# Side-chain substitutions in a minibinder against ribonuclease VapC

Target, ribonuclease VapC from Halobacteria: MIFVDSWVWIEFFAADDRWRDAEAVLERIPERGGVVATTVLMEVRYRIGEKFDAERAERVVGTIQRFEELEVVPITADAALTAARLREKYYQRGERELSYADAIHLALAMMTGCETLFSGDPDFEGLDEIETEVI

Starting minibinder, 85 residues: MSREELLREFFRELAEAMKGVESEEDMRVLAREVKRFARENGMSLKEVVDAMMNYISKAPWSEALLVIRLVGFILFKGGYDEEEQ

The site on VapC was largely helical. Target F12, F13, L26, I29, P30 and F67 formed a hydrophobic surface, which continued into a pocket lined by A14, I48, F52 and V60. Charged target residues, including D16, E55, R56, R59 and R66, bordered it. The binder engaged the site mainly through helices 3 and 4. All structures and effects on binding were computed by evaluating modelled complexes, and none was measured.

## Helix 4 and the target's aromatic residues

Round 1 tested R69->L + F76->L. Binder R69 lay against target F12 and W19 and formed a salt bridge with D16, while binder F76 filled the pocket. Predicted affinity fell sharply. The variant could not be placed reliably, so neither substitution could be singled out.

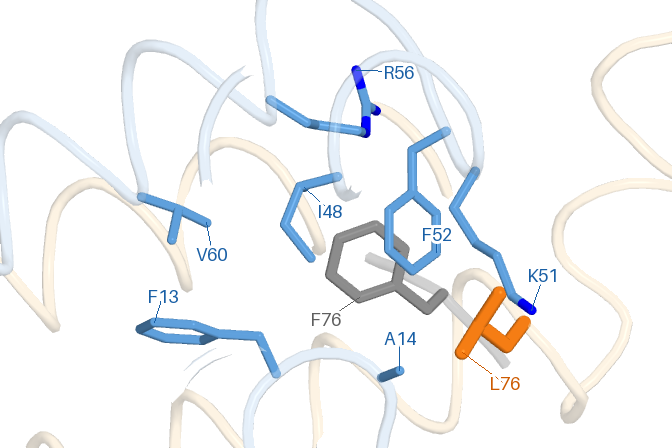
F76->L beside target F13, I48, F52 and V60, with the old side chain gray, the new one orange and target residues blue. Here and below, any dashes link polar atoms that lie close in one sampled model; only those that persist from model to model count as bonds in the text.

Round 2 combined V21->S + R69->S, changing a loop valine that grazed target R20 and the same arginine. The design ranked worse than the baseline, the best design so far. Binder S21 made a backbone hydrogen bond to target R20, and binder S69 still touched target F12 and W19. Losing the salt bridge to target D16 may have contributed.

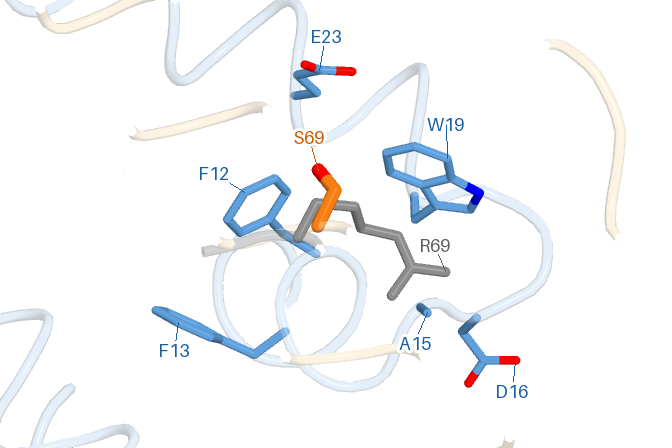
R69->S with target F12, D16 and W19.

## Helices 2 and 3

In round 3, K46->R + M53->I replaced a helix 3 lysine paired with target E55 and a methionine resting on target R59. Predicted affinity rose greatly, and this became the baseline. Binder R46 kept the salt bridge, I53 made only light contact, and binder M18 and L66 reached target W19. The local contacts did not explain so large a gain.

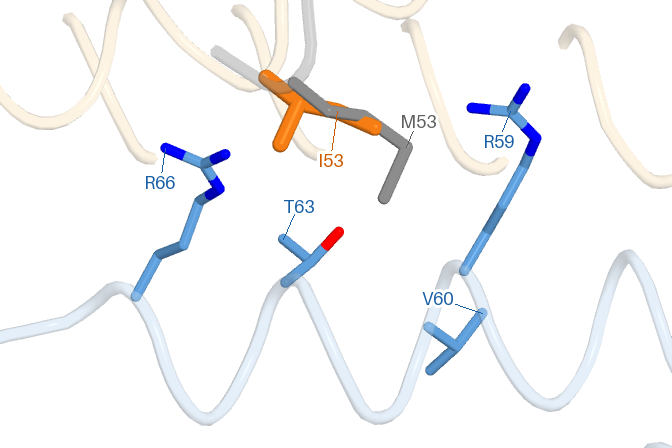
M53->I with target R59, T63 and R66.

Round 4 introduced R28->Q + S57->G, in helices 2 and 3, where neither residue had lasting contact with the target. The pair was predicted to improve binding and was kept. The new residues also stayed clear of VapC, but binder I53 settled against target R66 and binder I56 against target T63, suggesting an indirect effect.

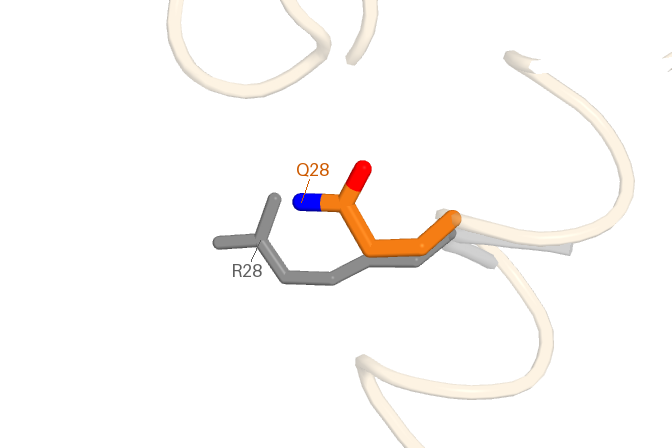
R28->Q, with no target residue near enough to draw.

## The two ends of helix 4 and neighboring helix 3

Round 5 made R46->F + W61->Y. Binder R46 paired with target E55, while binder W61, early in helix 4, covered target I29, P30 and F67 and hydrogen-bonded to the L26 backbone. The variant ranked far worse. Tyrosine preserved that bond and most of the packing, whereas phenylalanine gave up the salt bridge to lie on target F52 and R56. The aromatic group at 46 was a plausible but unisolated cause.

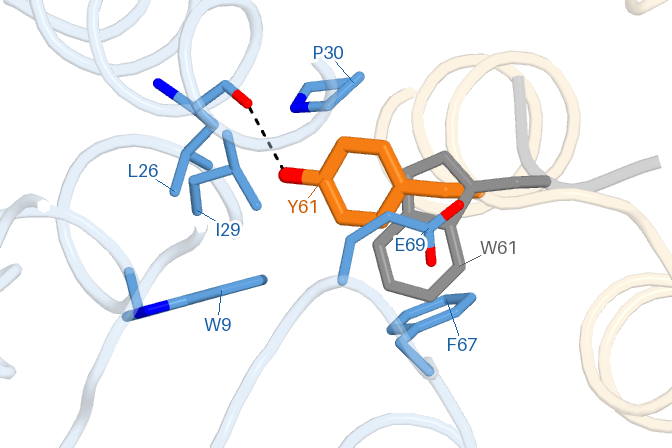
W61->Y with target L26, P30 and F67, the old binder overlaid on the new pose.

Round 6 applied L65->R + L75->E to helix 4. Binder L65 sat against target F12, L26, E27 and F67, and the backbone of binder L75 bonded to target R56. The pair was expected to reduce affinity severely. No dependable pose emerged, though a long, charged side chain at 65 may have suited its mostly nonpolar surroundings poorly.

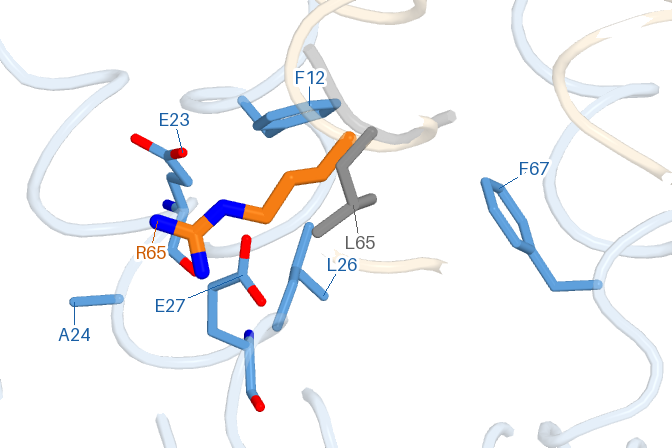
L65->R with target F12, L26, E27 and F67, the variant overlaid on the earlier pose.

In round 7, W61->L + L75->Y replaced the tryptophan bonded to target L26 and the leucine bonded to target R56. Predicted affinity dropped steeply. Binder L61 lost contact with target L26, binder Y75 reached target F52 and bonded to R56, and the pose shifted. Accommodating the larger tyrosine may have displaced the binder.

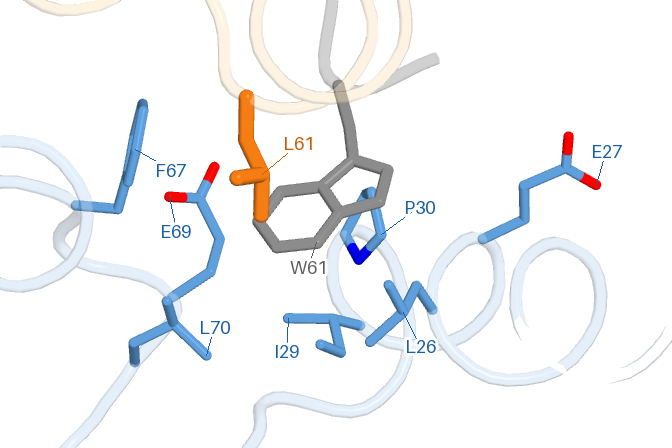
W61->L with target L26, I29, P30 and F67.

Round 8 tried I53->M + A64->R. Binder I53 contacted target T63 and R66, and binder A64 brushed target F67. This design ranked far below the baseline. Methionine moved to target R59, and arginine formed a salt bridge with target E69. That ion pair may not have repaid the altered packing or the placement of a charge near target F67.

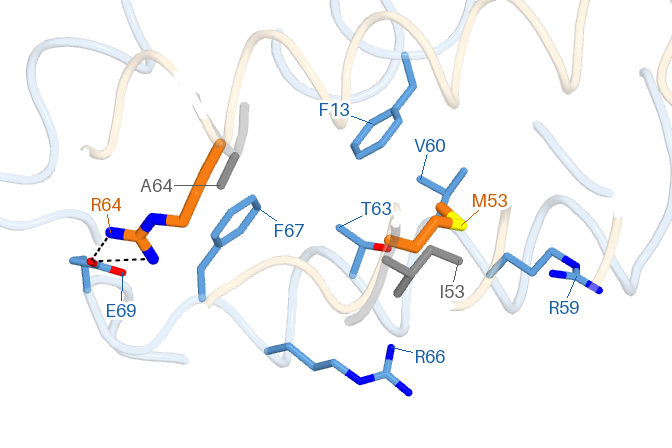
I53->M + A64->R with target R59, T63, R66, F67 and E69.

## The central hydrophobic surface and the pocket

Round 9 shortened two side chains with I56->V + I68->A. Binder I56 touched target T63, R66 and F67, and binder I68 touched target F13 and T63. The design ranked better and became the baseline. Valine kept the same partners, alanine lay against target F12 and F13, and binder Y80 gained a hydrogen bond to target E55. Less bulk possibly let the helices seat more closely.

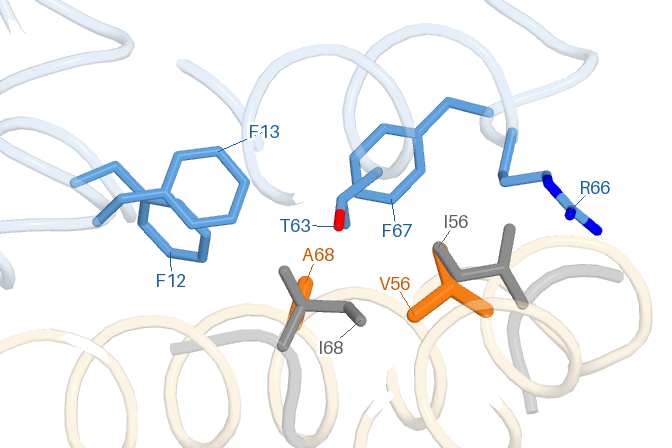
I56->V + I68->A with target F12, F13, T63, R66 and F67.

Round 10 examined L66->A + F73->L, at helix 4 positions that only skimmed target E23 and F13, respectively. Predicted affinity was essentially unchanged. Alanine made no stable contact and leucine remained marginal, consistent with both positions being peripheral.

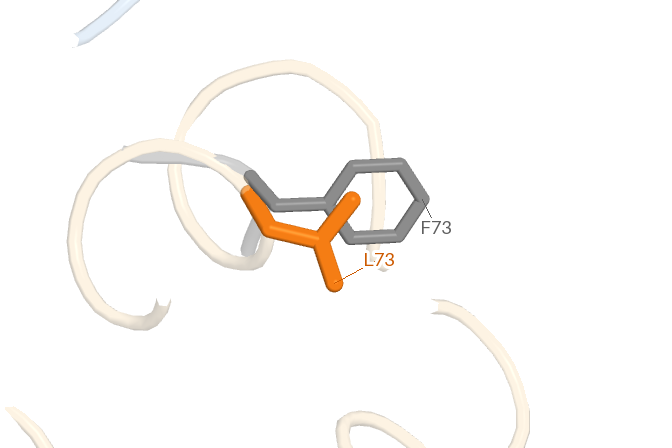
F73->L, with no target residue within drawing range.

For round 11, the substitutions were L75->H + D81->F. Binder L75 lay along target R56 and R59, and binder D81, in the terminal loop, paired with target R56. The change was predicted to impair binding. Histidine added a hydrogen bond to target R59, but the salt bridge disappeared, as did the bonds from binder Y80 to target E55 and R59. The loop's losses probably outweighed the gain.

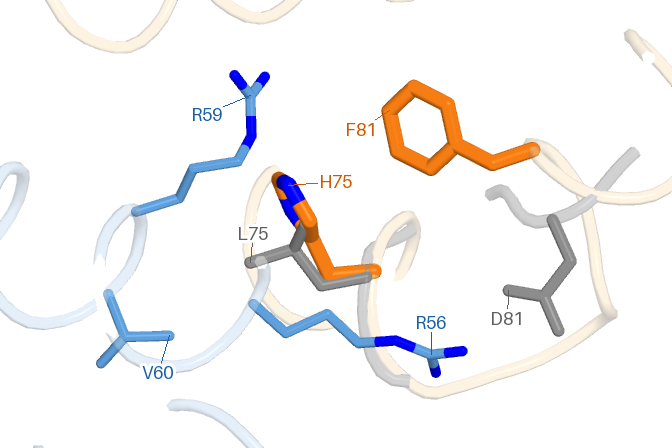
L75->H + D81->F with target R56, R59 and V60.

Round 12 used L65->S + L75->I, replacing the leucines on the target's F12 and L26 surface and beside its R56 and R59. The variant ranked about level with the baseline. Isoleucine reproduced the old contacts, while serine touched only lightly and binder W61 lost its bond to target L26. Close packing at 65 therefore seemed dispensable here.

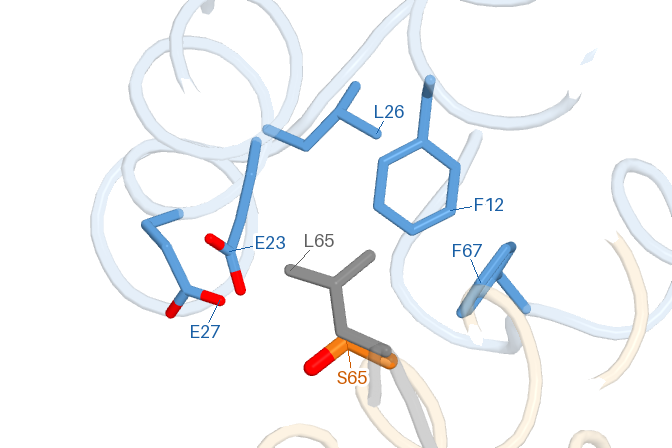
L65->S with target F12, L26, E27 and F67.

In round 13, L75->Q + F76->I altered the leucine beside target R56 and the phenylalanine in the pocket. Predicted affinity fell. Glutamine lacked the backbone bond to target R56, and isoleucine stayed in the pocket without reaching that arginine. Binder Y80 also lost its bond to target E55, so a looser hold on this charged rim may have been responsible.

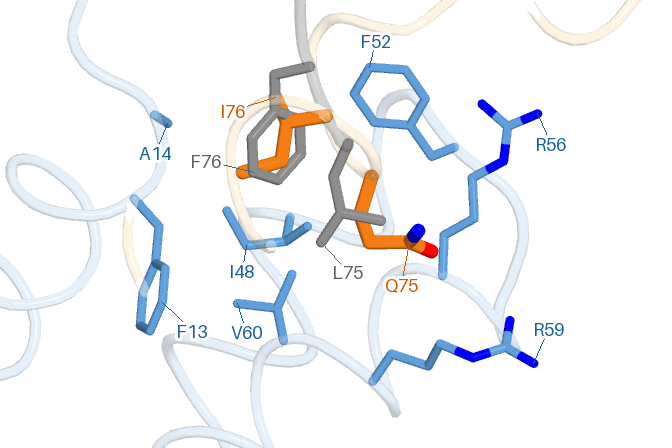
L75->Q + F76->I with target F13, I48, F52, R56 and R59.

## The charged rim and the contact face of helix 4

Round 14 restored two starting residues with R46->K + I53->M. Binder R46 paired with target E55, and binder I53 touched target R59, T63 and R66. The ranking hardly moved. Lysine held the salt bridge, while methionine contacted target R59, G62 and R66 and made a backbone bond to R66. The advantage seen in round 3 apparently depended on the surrounding sequence.

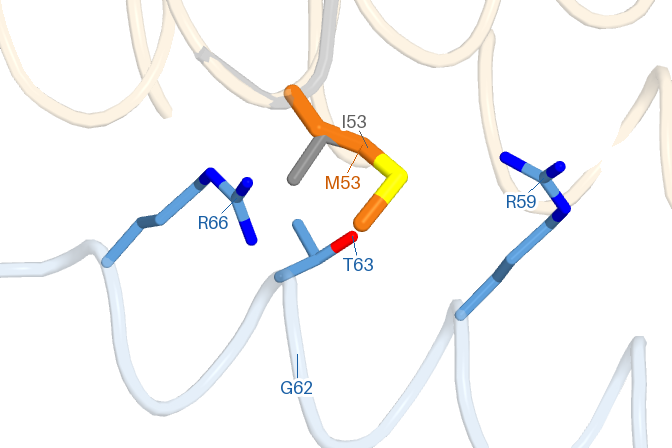
I53->M with target R59, G62, T63 and R66.

Round 15 brought R46->E + F76->L, reversing the charge facing target E55 and replacing the ring in the pocket. Binding was predicted to stay about the same. Glutamate paired with target R59 instead, and leucine retained target F13, A14, I48 and F52. The mixed charges of the rim seemed to accept either sign. Tolerance of leucine also pointed toward R69->L as the liability in round 1, although the baseline differed.

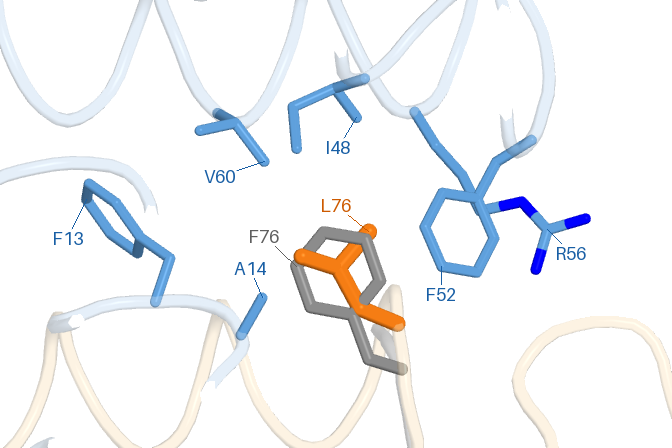
F76->L with target F13, A14, I48 and F52.

Round 16 tested L65->H + G72->S. Binder L65 covered target F12, L26, E27 and F67, and binder G72 just reached target F13. The design ranked much worse. Histidine turned to target E23 and E27, and serine bonded to the target F13 backbone, while binder A68 lost its packing and R69 its hydrogen bond with target F12. Since serine at 65 had been tolerated, crowding by histidine or at 72 seemed likelier than simple loss of the leucine.

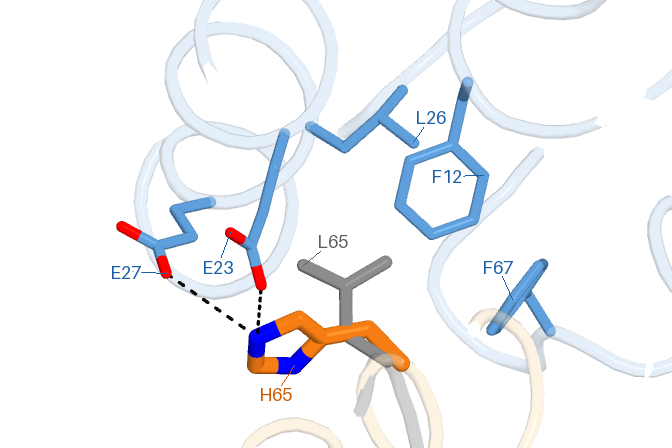
L65->H with target F12, E23, L26 and E27.

In round 17, N54->D + A68->L changed a helix 3 asparagine hydrogen-bonded to target R66 and the alanine on target F12 and F13. The pair was expected to reduce affinity. Aspartate paired with target R59 and leucine kept both aromatic partners, but nearby binder residues lost packing with target T63, R66 and F67. Renewed bulk at 68 may have wedged the surfaces apart, in keeping with round 9.

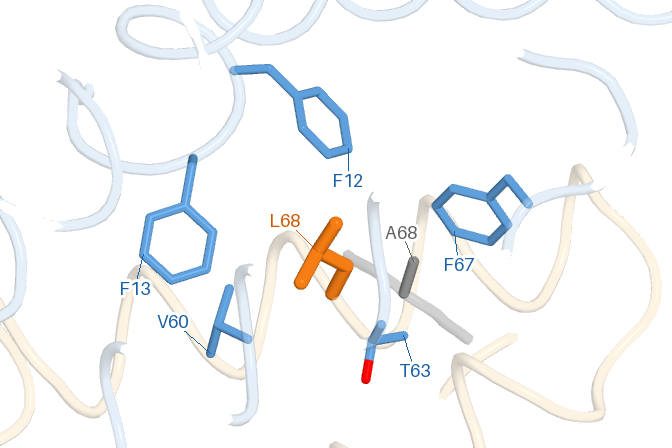
A68->L with target F12, F13, T63 and F67.

Round 18 paired W61->N + A64->I. Binder W61 spanned target L26, I29, P30, F67 and E69, and binder A64 touched target F67. Predicted affinity held roughly steady. Asparagine contacted only target P30, and isoleucine lay against target F67. Either the larger residue at 64 compensated, or the tryptophan mattered less than its broad footprint implied.

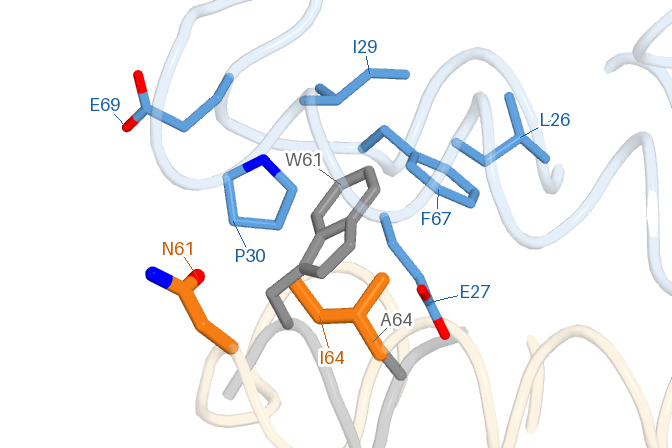
W61->N + A64->I with target L26, I29, P30 and F67.

Round 19 made R46->T + N54->Q, replacing the binder's partners for target E55 and R66. The variant ranked about the same as the baseline and was not adopted. Threonine only grazed target R59, and glutamine target R66. The original polar contacts may have added little, as is common where water competes for them.

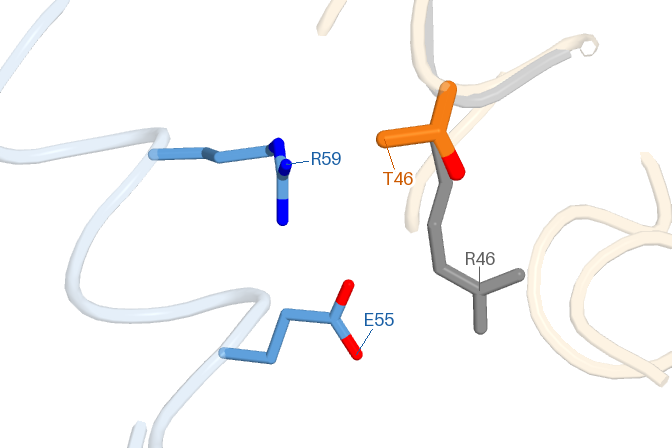
R46->T with target E55 and R59.

## The interface as a whole

The best design was that of round 9, which ranked far better than the start and carried R28->Q + K46->R + M53->I + I56->V + S57->G + I68->A.

Final sequence: MSREELLREFFRELAEAMKGVESEEDMQVLAREVKRFARENGMSLREVVDAMINYVGKAPWSEALLVARLVGFILFKGGYDEEEQ

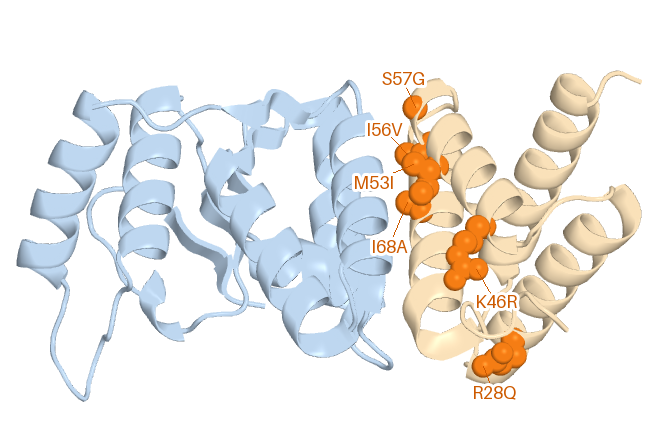
The final complex, with the target pale blue, the binder pale orange and side chains that differ from the start as orange spheres.

The predictions favored a binder that laid helix 4 across the target's hydrophobic surface, supported by helix 3. Because substitutions came in pairs, preferences at single positions remained inferences. The center favored compact side chains, with valine at binder position 56, alanine at 68 and glycine at 72. Binder position 69 favored arginine, which could both lie against target F12 and W19 and bond to the nearby target backbone. The pocket suited a hydrophobic residue at binder position 76, either phenylalanine or, in one setting, leucine, with leucine or isoleucine at 75.

Around this core, the preferred design matched binder D50, K77, Y80 and D81 to target R59, D16, E55 and R56, respectively. Binder position 46 accepted either charge or threonine, 53 accepted isoleucine or methionine, and 61 and 65 tolerated smaller polar residues in particular pairings. The predictions argued against removing binder R69 or D81, enlarging 68 or 72, or placing an aromatic ring at 46, arginine at 64, or large polar side chains at 65 or 75. New hydrogen bonds or salt bridges were not enough to raise predicted affinity when neighboring contacts were disturbed.